# Mutating a minibinder against a DUF1840 protein from Inhella

The target was a DUF1840 domain-containing protein from Inhella: MLIAFRSKADADVLMLWGPAQEVLNALGRLPAPEGIFLPEHIGAALQALELALQQPPIEADAGTDSQDDDTLVTLRRRAWPVKSQLERALAMKVPVLWGPA

The starting design was a 93-residue minibinder: DEEDYFSYYKFERRIANLIYLVEELVEEYEDNKEKAKKTIKALFKYLKEGVSKSEAKALFKYVIEYLEANYGDKSIAKFIIKEFKKLIKELDQ

Computed backbone of the complex, before any changes:
Amino acid sequence: MLIAFRSKADADVLMLWGPAQEVLNALGRLPAPEGIFLPEHIGAALQALELALQQPPIEADAGTDSQDDDTLVTLRRRAWPVKSQLERALAMKVPVLWGPA
Amino acid sequence: DEEDYFSYYKFERRIANLIYLVEELVEEYEDNKEKAKKTIKALFKYLKEGVSKSEAKALFKYVIEYLEANYGDKSIAKFIIKEFKKLIKELDQ
Repeated sequence: MLIAFRSKADADVLMLWGPAQEVLNALGRLPAPEGIFLPEHIGAALQALELALQQPPIEADAGTDSQDDDTLVTLRRRAWPVKSQLERALAMKVPVLWGPA
Repeated sequence: DEEDYFSYYKFERRIANLIYLVEELVEEYEDNKEKAKKTIKALFKYLKEGVSKSEAKALFKYVIEYLEANYGDKSIAKFIIKEFKKLIKELDQ
């Protein structure tokens, strides 16, 4: 299933449903196939994402779980277009909506 | 001029996003060409309804060039390229 994140602030971001669920979860949302980030909630969502991307240093002994490393690299790659869209939407004070393409 | 810049900016953002999407197709659908084809058709319908024909062709051209340069020896990528080329030809109909 193809998911689109839509905002007046930026171009649409298309994702496969699997990656979209991971990104939404990192943004502090239940992985519903549609929803909305109201402008007043975008800041908290971006903070949640940034914290999720920084978690490895807390759990990173010298023997950091390589599965967790691969997961965070993958999450950073998948989240980047939506993060950029949310940042622009925050600056323009407009929502970001997501749903089936 | 700002409207032109904003429109051009959106085009570049769509290119970057489509590159990520086709990489996911190559990685997740390596052994499932039918699922990749269904996703490509959904993408084509979405773009046809949301952007101009000229923009859709430009987006697909960049994606084809990217796949050829980076995944040109992979069977699934050759399949995806073939499907995109077929759909571009349909835009000219």

The site combined nonpolar strand residues (target L2 and V13 through L16), a loop carrying D10 and D12, and a helical face with R77, R78, W80, P81 and R88. The binder's first helix ran across all three, while its second met the strands and D12.

All structures here were computed, and each effect on binding was judged from the predicted interface rather than measured. Every round started from the best design so far, called the template.

## Round 1: F6I and E27Q

Binder F6, in a loop, grazed target K8 and A9, and E27 in helix 1 formed a salt bridge with target R77. The variant's predicted grip neither tightened nor loosened, so the template stayed. I6 made no stable contact and Q27 only brushed R77, suggesting that this bridge was dispensable.

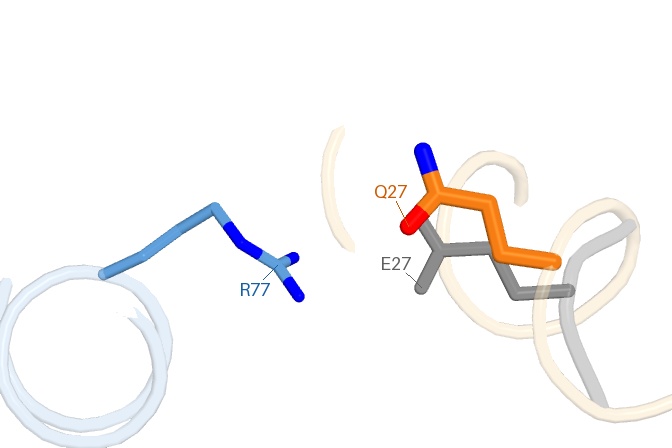
E27Q near target R77, with the old side chain gray, the new one orange and target residues blue. Here and below, any dashes link polar atoms that lie close in one sampled model; only those that persist from model to model count as bonds in the text.

## Round 2: R13P and E27Y

In binder helix 1, R13 paired with target D10 and E27 with target R77. The double mutant was predicted to be a poorer binder and was dropped. It could not be placed reliably on the target. Proline removes the charge and may distort the helix, though E27Y could have contributed.

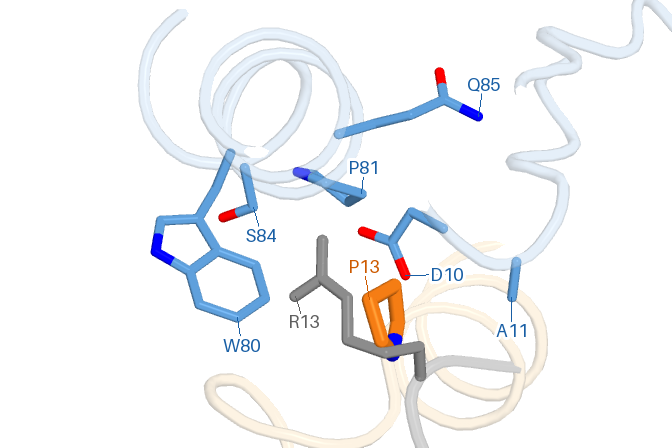
R13P overlaid on the template's pose, near target D10, W80 and S84.

## Round 3: R13S and L43K

Binder R13 bridged to target D10, while L43 in helix 2 rested on target L2. Predicted binding was greatly reduced, and neither mutation was kept. No dependable pose emerged, but losing a salt bridge and putting a charge against leucine could both have hurt.

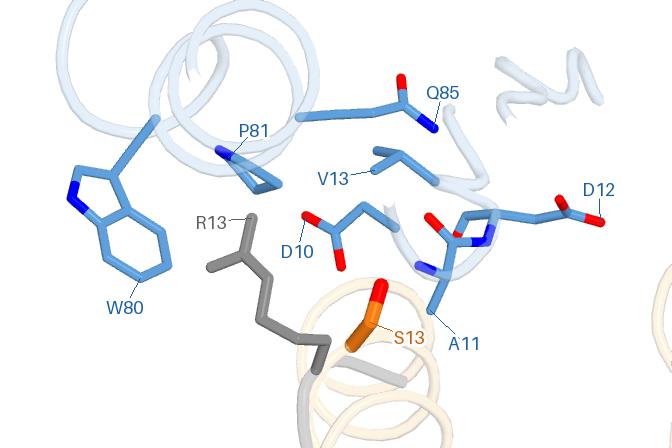
R13S overlaid on the template's pose, near target D10, A11 and W80.

## Round 4: R13H and L43F

The same binder contacts, with target D10 and L2, were handed to rings. Modelled affinity slipped, and the template stood. The binding geometry was uncertain. Histidine, shorter and mostly neutral, probably substituted poorly for arginine, although F43 was not tested separately.

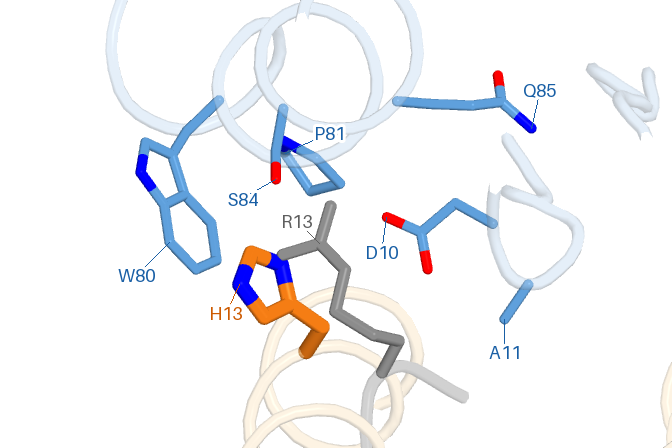
R13H beside target D10, P81 and S84.

## Round 5: F6M

Binder F6, which skimmed target K8 and A9, was changed alone. F6M had essentially no effect on predicted binding and was not adopted. Like isoleucine, methionine found no lasting partner, so this position appeared peripheral.

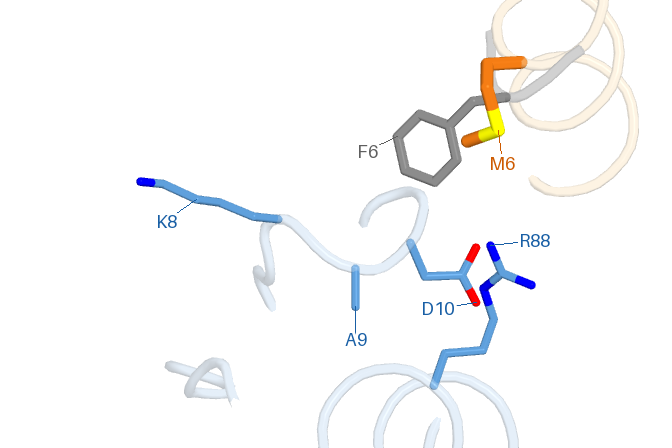
F6M near target K8, A9 and R88.

## Round 6: Y9R, R14T, L25T and E28D

Along binder helix 1, Y9 hydrogen-bonded to target R88, R14 grazed target A11, and L25 and E28 lay against target L16, with E28 also bridging to R78. The predicted grip loosened, and all four were discarded. Without a reliable pose the cause stayed open: R9 may have repelled R88, or the shorter side chains may have uncovered L16.

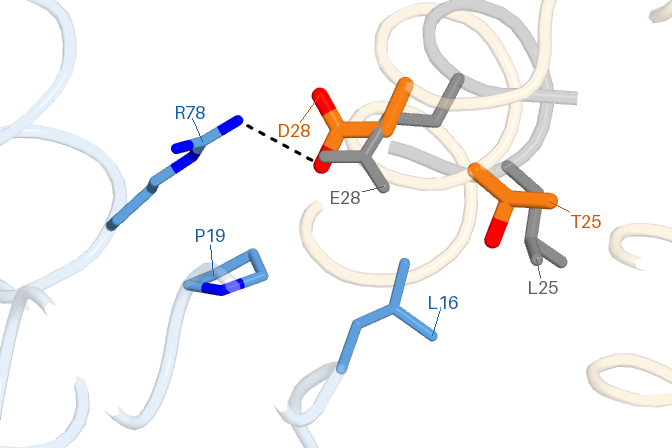
E28D and L25T beside target L16, P19 and R78.

## Round 7: Y20F

Binder Y20, in helix 1, sat against target P81. Y20F was predicted to be on par with the template, which was retained. Phenylalanine kept the proline contact, implying that the hydroxyl added little.

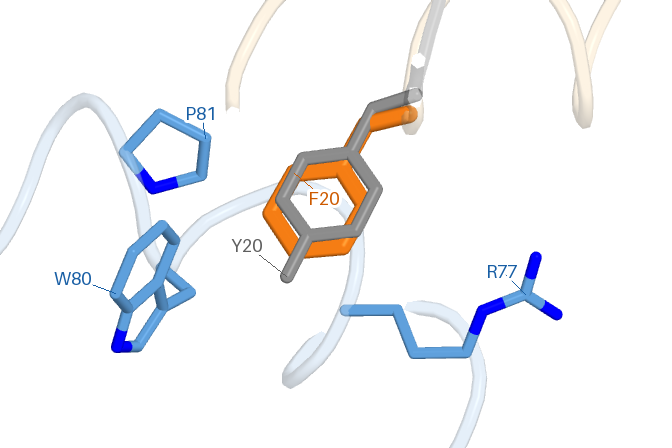
Y20F beside target R77, W80 and P81.

## Round 8: A16R and Y46H

Binder A16 in helix 1 had no regular partner. Y46 in helix 2 touched target A4, D12, L14 and A101 and hydrogen-bonded to D12. Predicted binding improved, and this variant became the template.

R16 now lay against target W80, while H46 kept all of those contacts except A4. Arginine often interacts favorably with a tryptophan ring, a plausible source of the gain, but the two mutations were not separated.

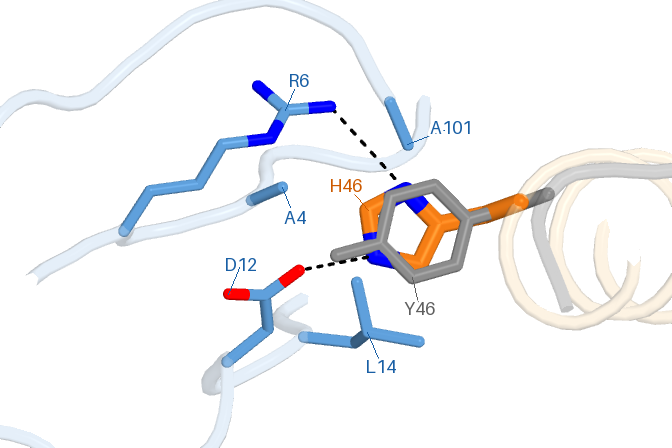
Y46H among target A4, D12, L14 and A101.

## Round 9: K10R, R13K, Y29F and A42F

Binder K10 grazed target A11, R13 paired with target D10, loop residue Y29 touched target L16, and A42 in helix 2 touched target L2. Computed affinity fell sharply, and the set was rejected. No trustworthy pose was available to explain it. Lysine may not have reproduced arginine's hydrogen bonding, or F42 may have crowded L2.

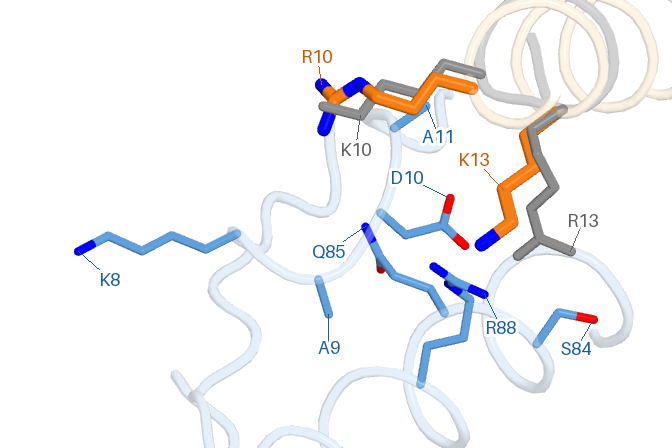
R13K and K10R overlaid on the template's pose, near target D10, A11 and R88.

## Round 10: H46Q

Binder H46 hydrogen-bonded to target D12 and leaned on L14 and A101. H46Q greatly weakened predicted binding, so histidine stayed. The variant had no well-defined placement. Since glutamine can also hydrogen-bond, the ring's shape and packing probably mattered.

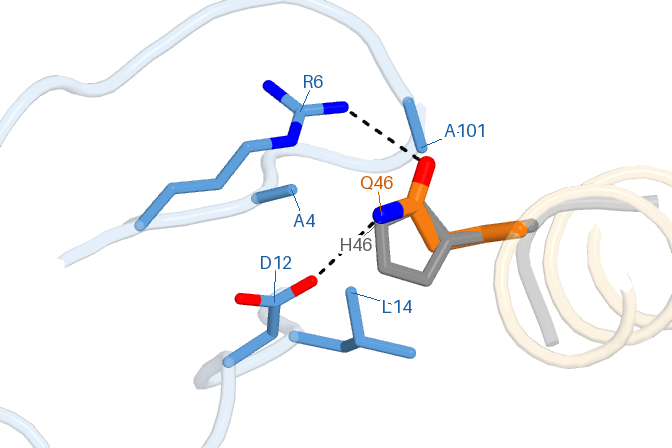
H46Q near target D12, L14 and A101.

## Round 11: H46R

The same binder histidine, beside target D12, became arginine. The modelled grip loosened severely, leaving the template unchanged. R46 formed a salt bridge with D12 but pressed against the positive target R6. Binder L21 gained contact with target M15, and Y9 lost its packing on target R88. Repulsion and loss of the ring likely outweighed the new bridge.

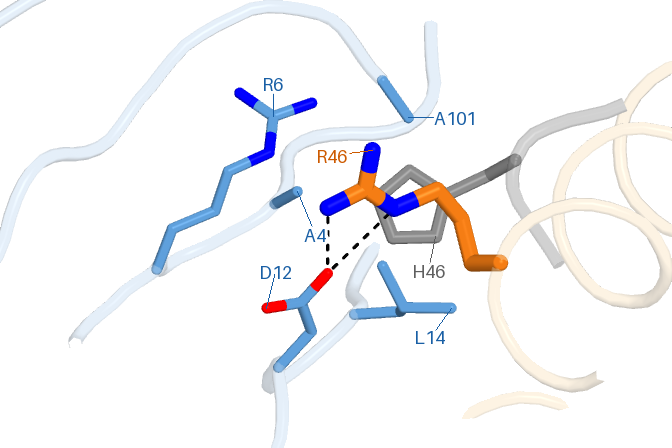
H46R beside target R6, D12 and L14.

## Round 12: K10R and E23H

In binder helix 1, K10 brushed target A11 and E23 formed a salt bridge with target R77. The result was predicted to bind less well and was set aside. R10 hydrogen-bonded to the target D10 backbone and binder L21 reached target M15, but H23 hardly met R77. The lost charge pair was the likelier cost.

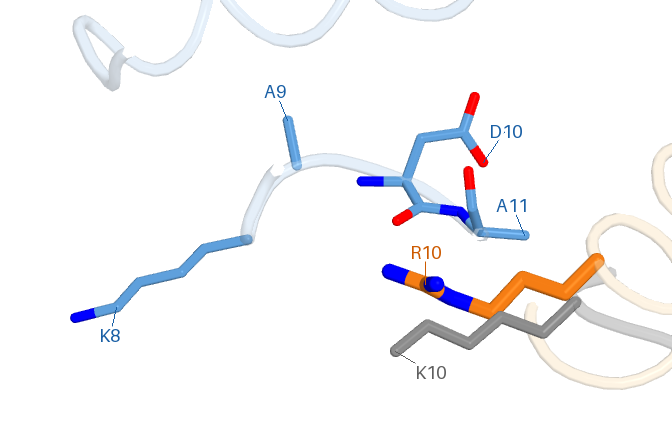
K10R near target K8, D10 and A11.

## Round 13: E24Q

Binder E24, in helix 1, touched target L16 and P19 and bridged to R78. Predicted binding improved greatly, and E24Q entered the template.

Q24 kept the packing and exchanged the salt bridge for a hydrogen bond to the target L16 backbone. Binder L21 gained contacts with target L14 and M15, and binder N17 moved its hydrogen bond from the backbone of target L14 to that of D12. An amide can donate hydrogen bonds and is easier to bury than a carboxylate, which may have seated the helix better against the strand.

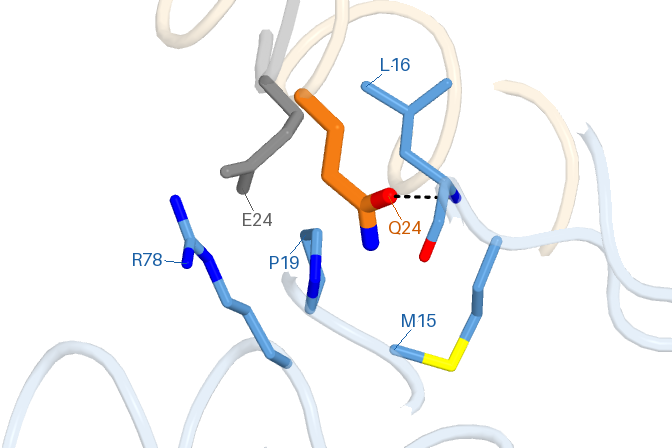
E24Q among target M15, L16, P19 and R78.

## Round 14: H46Y

Binder H46, still contacting target D12, L14 and A101, reverted to tyrosine. Modelled affinity climbed, and the reversion was carried forward. Y46 hydrogen-bonded to target R6 and D12 and regained A4, although binder T39 and A42 lost touch with target L16 and L2, respectively. The larger ring seemed to fit better. That also pointed to A16R as the benefit in round 8, though the background had since changed.

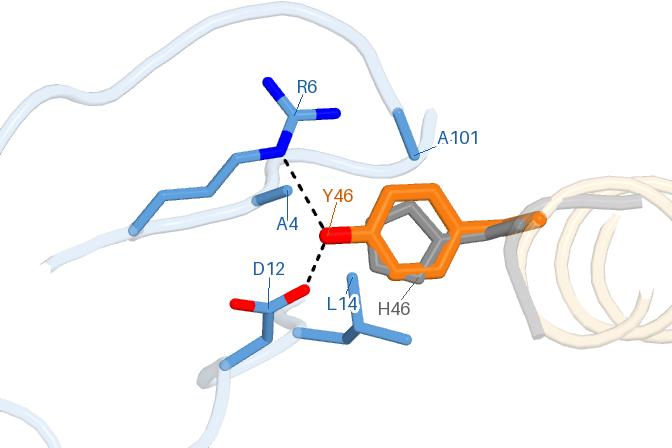
H46Y among target A4, R6, D12 and L14.

## Round 15: K10R and Y20V

Binder K10 now rested on target A11, and Y20 on target R77, W80 and P81. The pair had no clear effect on predicted binding and was not kept. R10 bonded to the target D10 backbone, and V20 still touched W80 and P81, suggesting that a smaller nonpolar group sufficed.

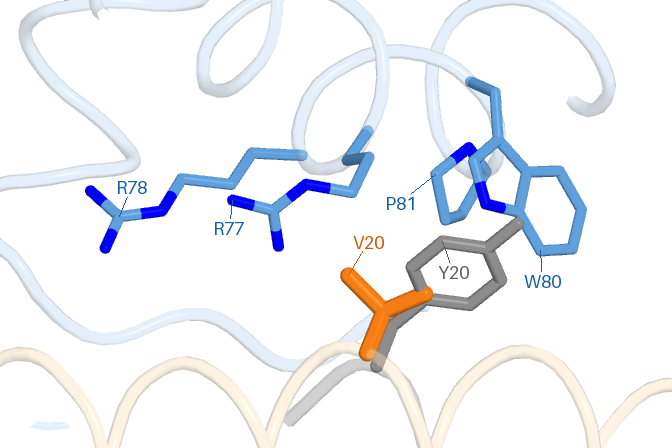
Y20V beside target R77, W80 and P81.

## Round 16: R13Y

Binder R13 bridged to target D10 and hydrogen-bonded to S84, despite lying near the positive R88. The predicted grip became far looser, so arginine remained. Y13 touched D10 and hydrogen-bonded to R88, but the salt bridge and S84 bond were gone. Binder Y46 also lost its target A4 contact and R6 bond, while E28 gained target P19. Pairing with D10 apparently mattered more than relieving repulsion.

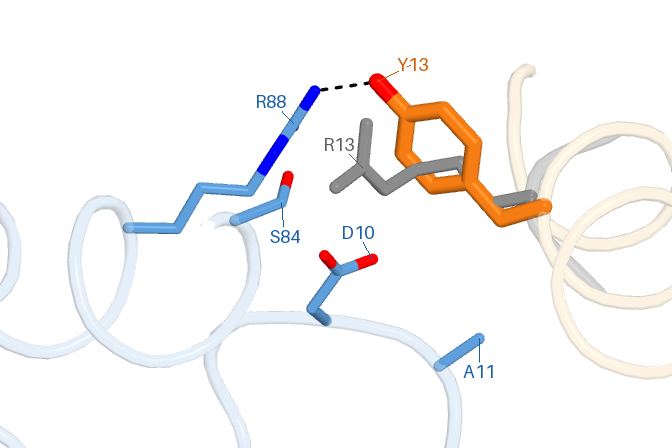
R13Y among target D10, S84 and R88.

## Round 17: K10R

Binder K10, against target A11, was mutated alone. The variant was predicted to match the template, which stayed. R10 again bonded to the target D10 backbone, with no evident net benefit. This made E23H the stronger suspect in round 12 and indicated that Y20V was about neutral.

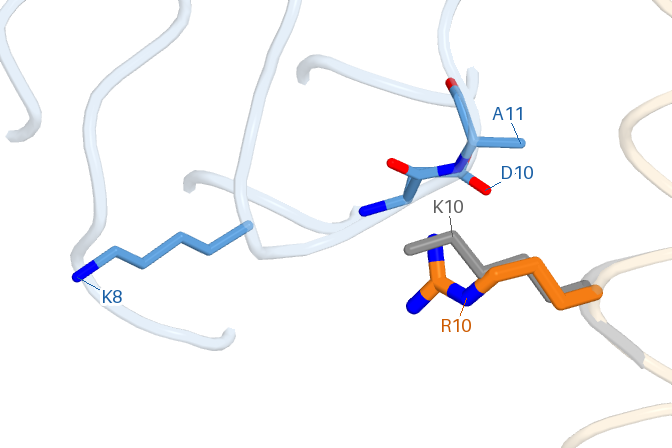
K10R beside target K8, D10 and A11.

## Round 18: E28R

Binder E28 lay on target L16 and paired with R78. Computed binding dropped steeply, and the mutation was rejected. R28 touched target L16 and P19 and bridged to target E22, but brought positive charge near R78. The bridge from binder E27 to target R77 and the bond from binder Y46 to target R6 disappeared. Repulsion plausibly disturbed the wider interface.

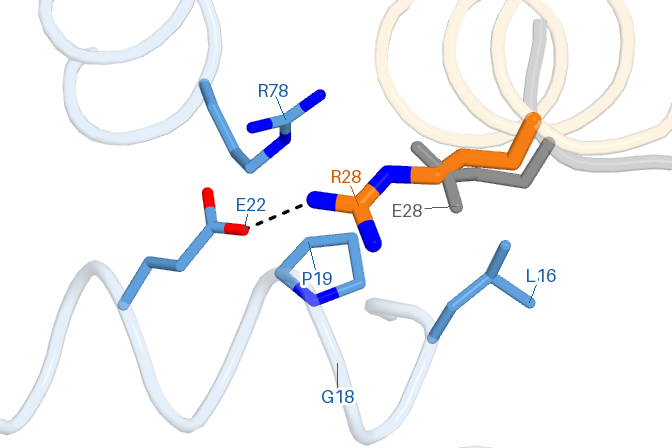
E28R near target L16, P19, E22 and R78.

## Round 19: R14L, I15R, L21F and G50N

In binder helix 1, R14 grazed target A11, and L21 sat on target L2, L14, M15 and L16. Binder I15, and G50 in helix 2, had no consistent partners. Predicted affinity rose, and all four were kept.

F21 covered the same nonpolar patch, binder L14 and N50 made only glancing contacts, and R15 made no stable one. Binder K10, E28 and A42 gained target D10, P19 and L2, respectively, while Y46 lost target A4, A101 and its R6 bond. Fuller packing by F21 was a reasonable explanation, but no variant isolated it.

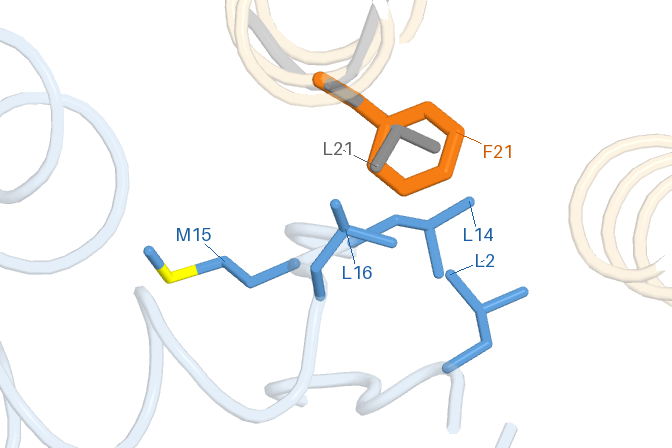
L21F against target L2, L14, M15 and L16.

## The final design and what the target wants

The round 19 design was the best overall and was predicted to bind far better than the start. It carried R14L, I15R, A16R, L21F, E24Q and G50N: DEEDYFSYYKFERLRRNLIYFVEQLVEEYEDNKEKAKKTIKALFKYLKENVSKSEAKALFKYVIEYLEANYGDKSIAKFIIKEFKKLIKELDQ

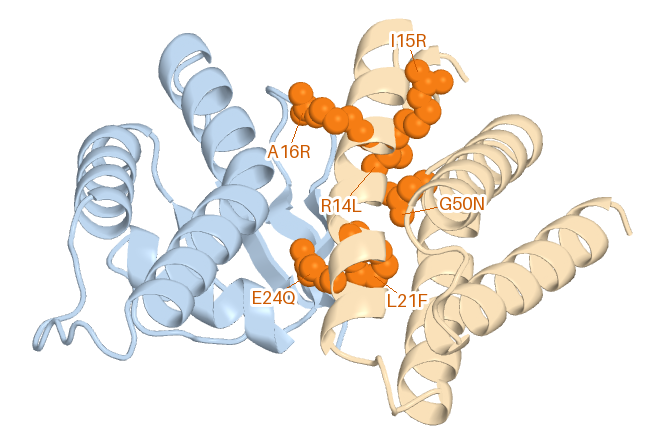
The final complex, with the target pale blue, the binder pale orange and side chains that differ from the start as orange spheres.

The predictions favored a nonpolar center, with binder F21 on the target's strand patch and L25 and Y29 around target L16. Beside it, the amides of binder N17 and Q24 bonded to the target backbone, with glutamine strongly preferred to glutamate at 24.

Around that center, they favored arginine at binder position 13 facing target D10, tyrosine at 46 facing target D12 and L14, and glutamate at 28 facing target R78. Less directly, they supported arginine at 16 against target W80 and glutamate at 23 against target R77. Binder positions 6, 10, 20 and 27 tolerated some substitution.

They argued against replacing binder R13, although only tyrosine was tested alone, against removing the ring at 46, and against arginine at 28 or 46, where a new salt bridge came with a like-charged target neighbor.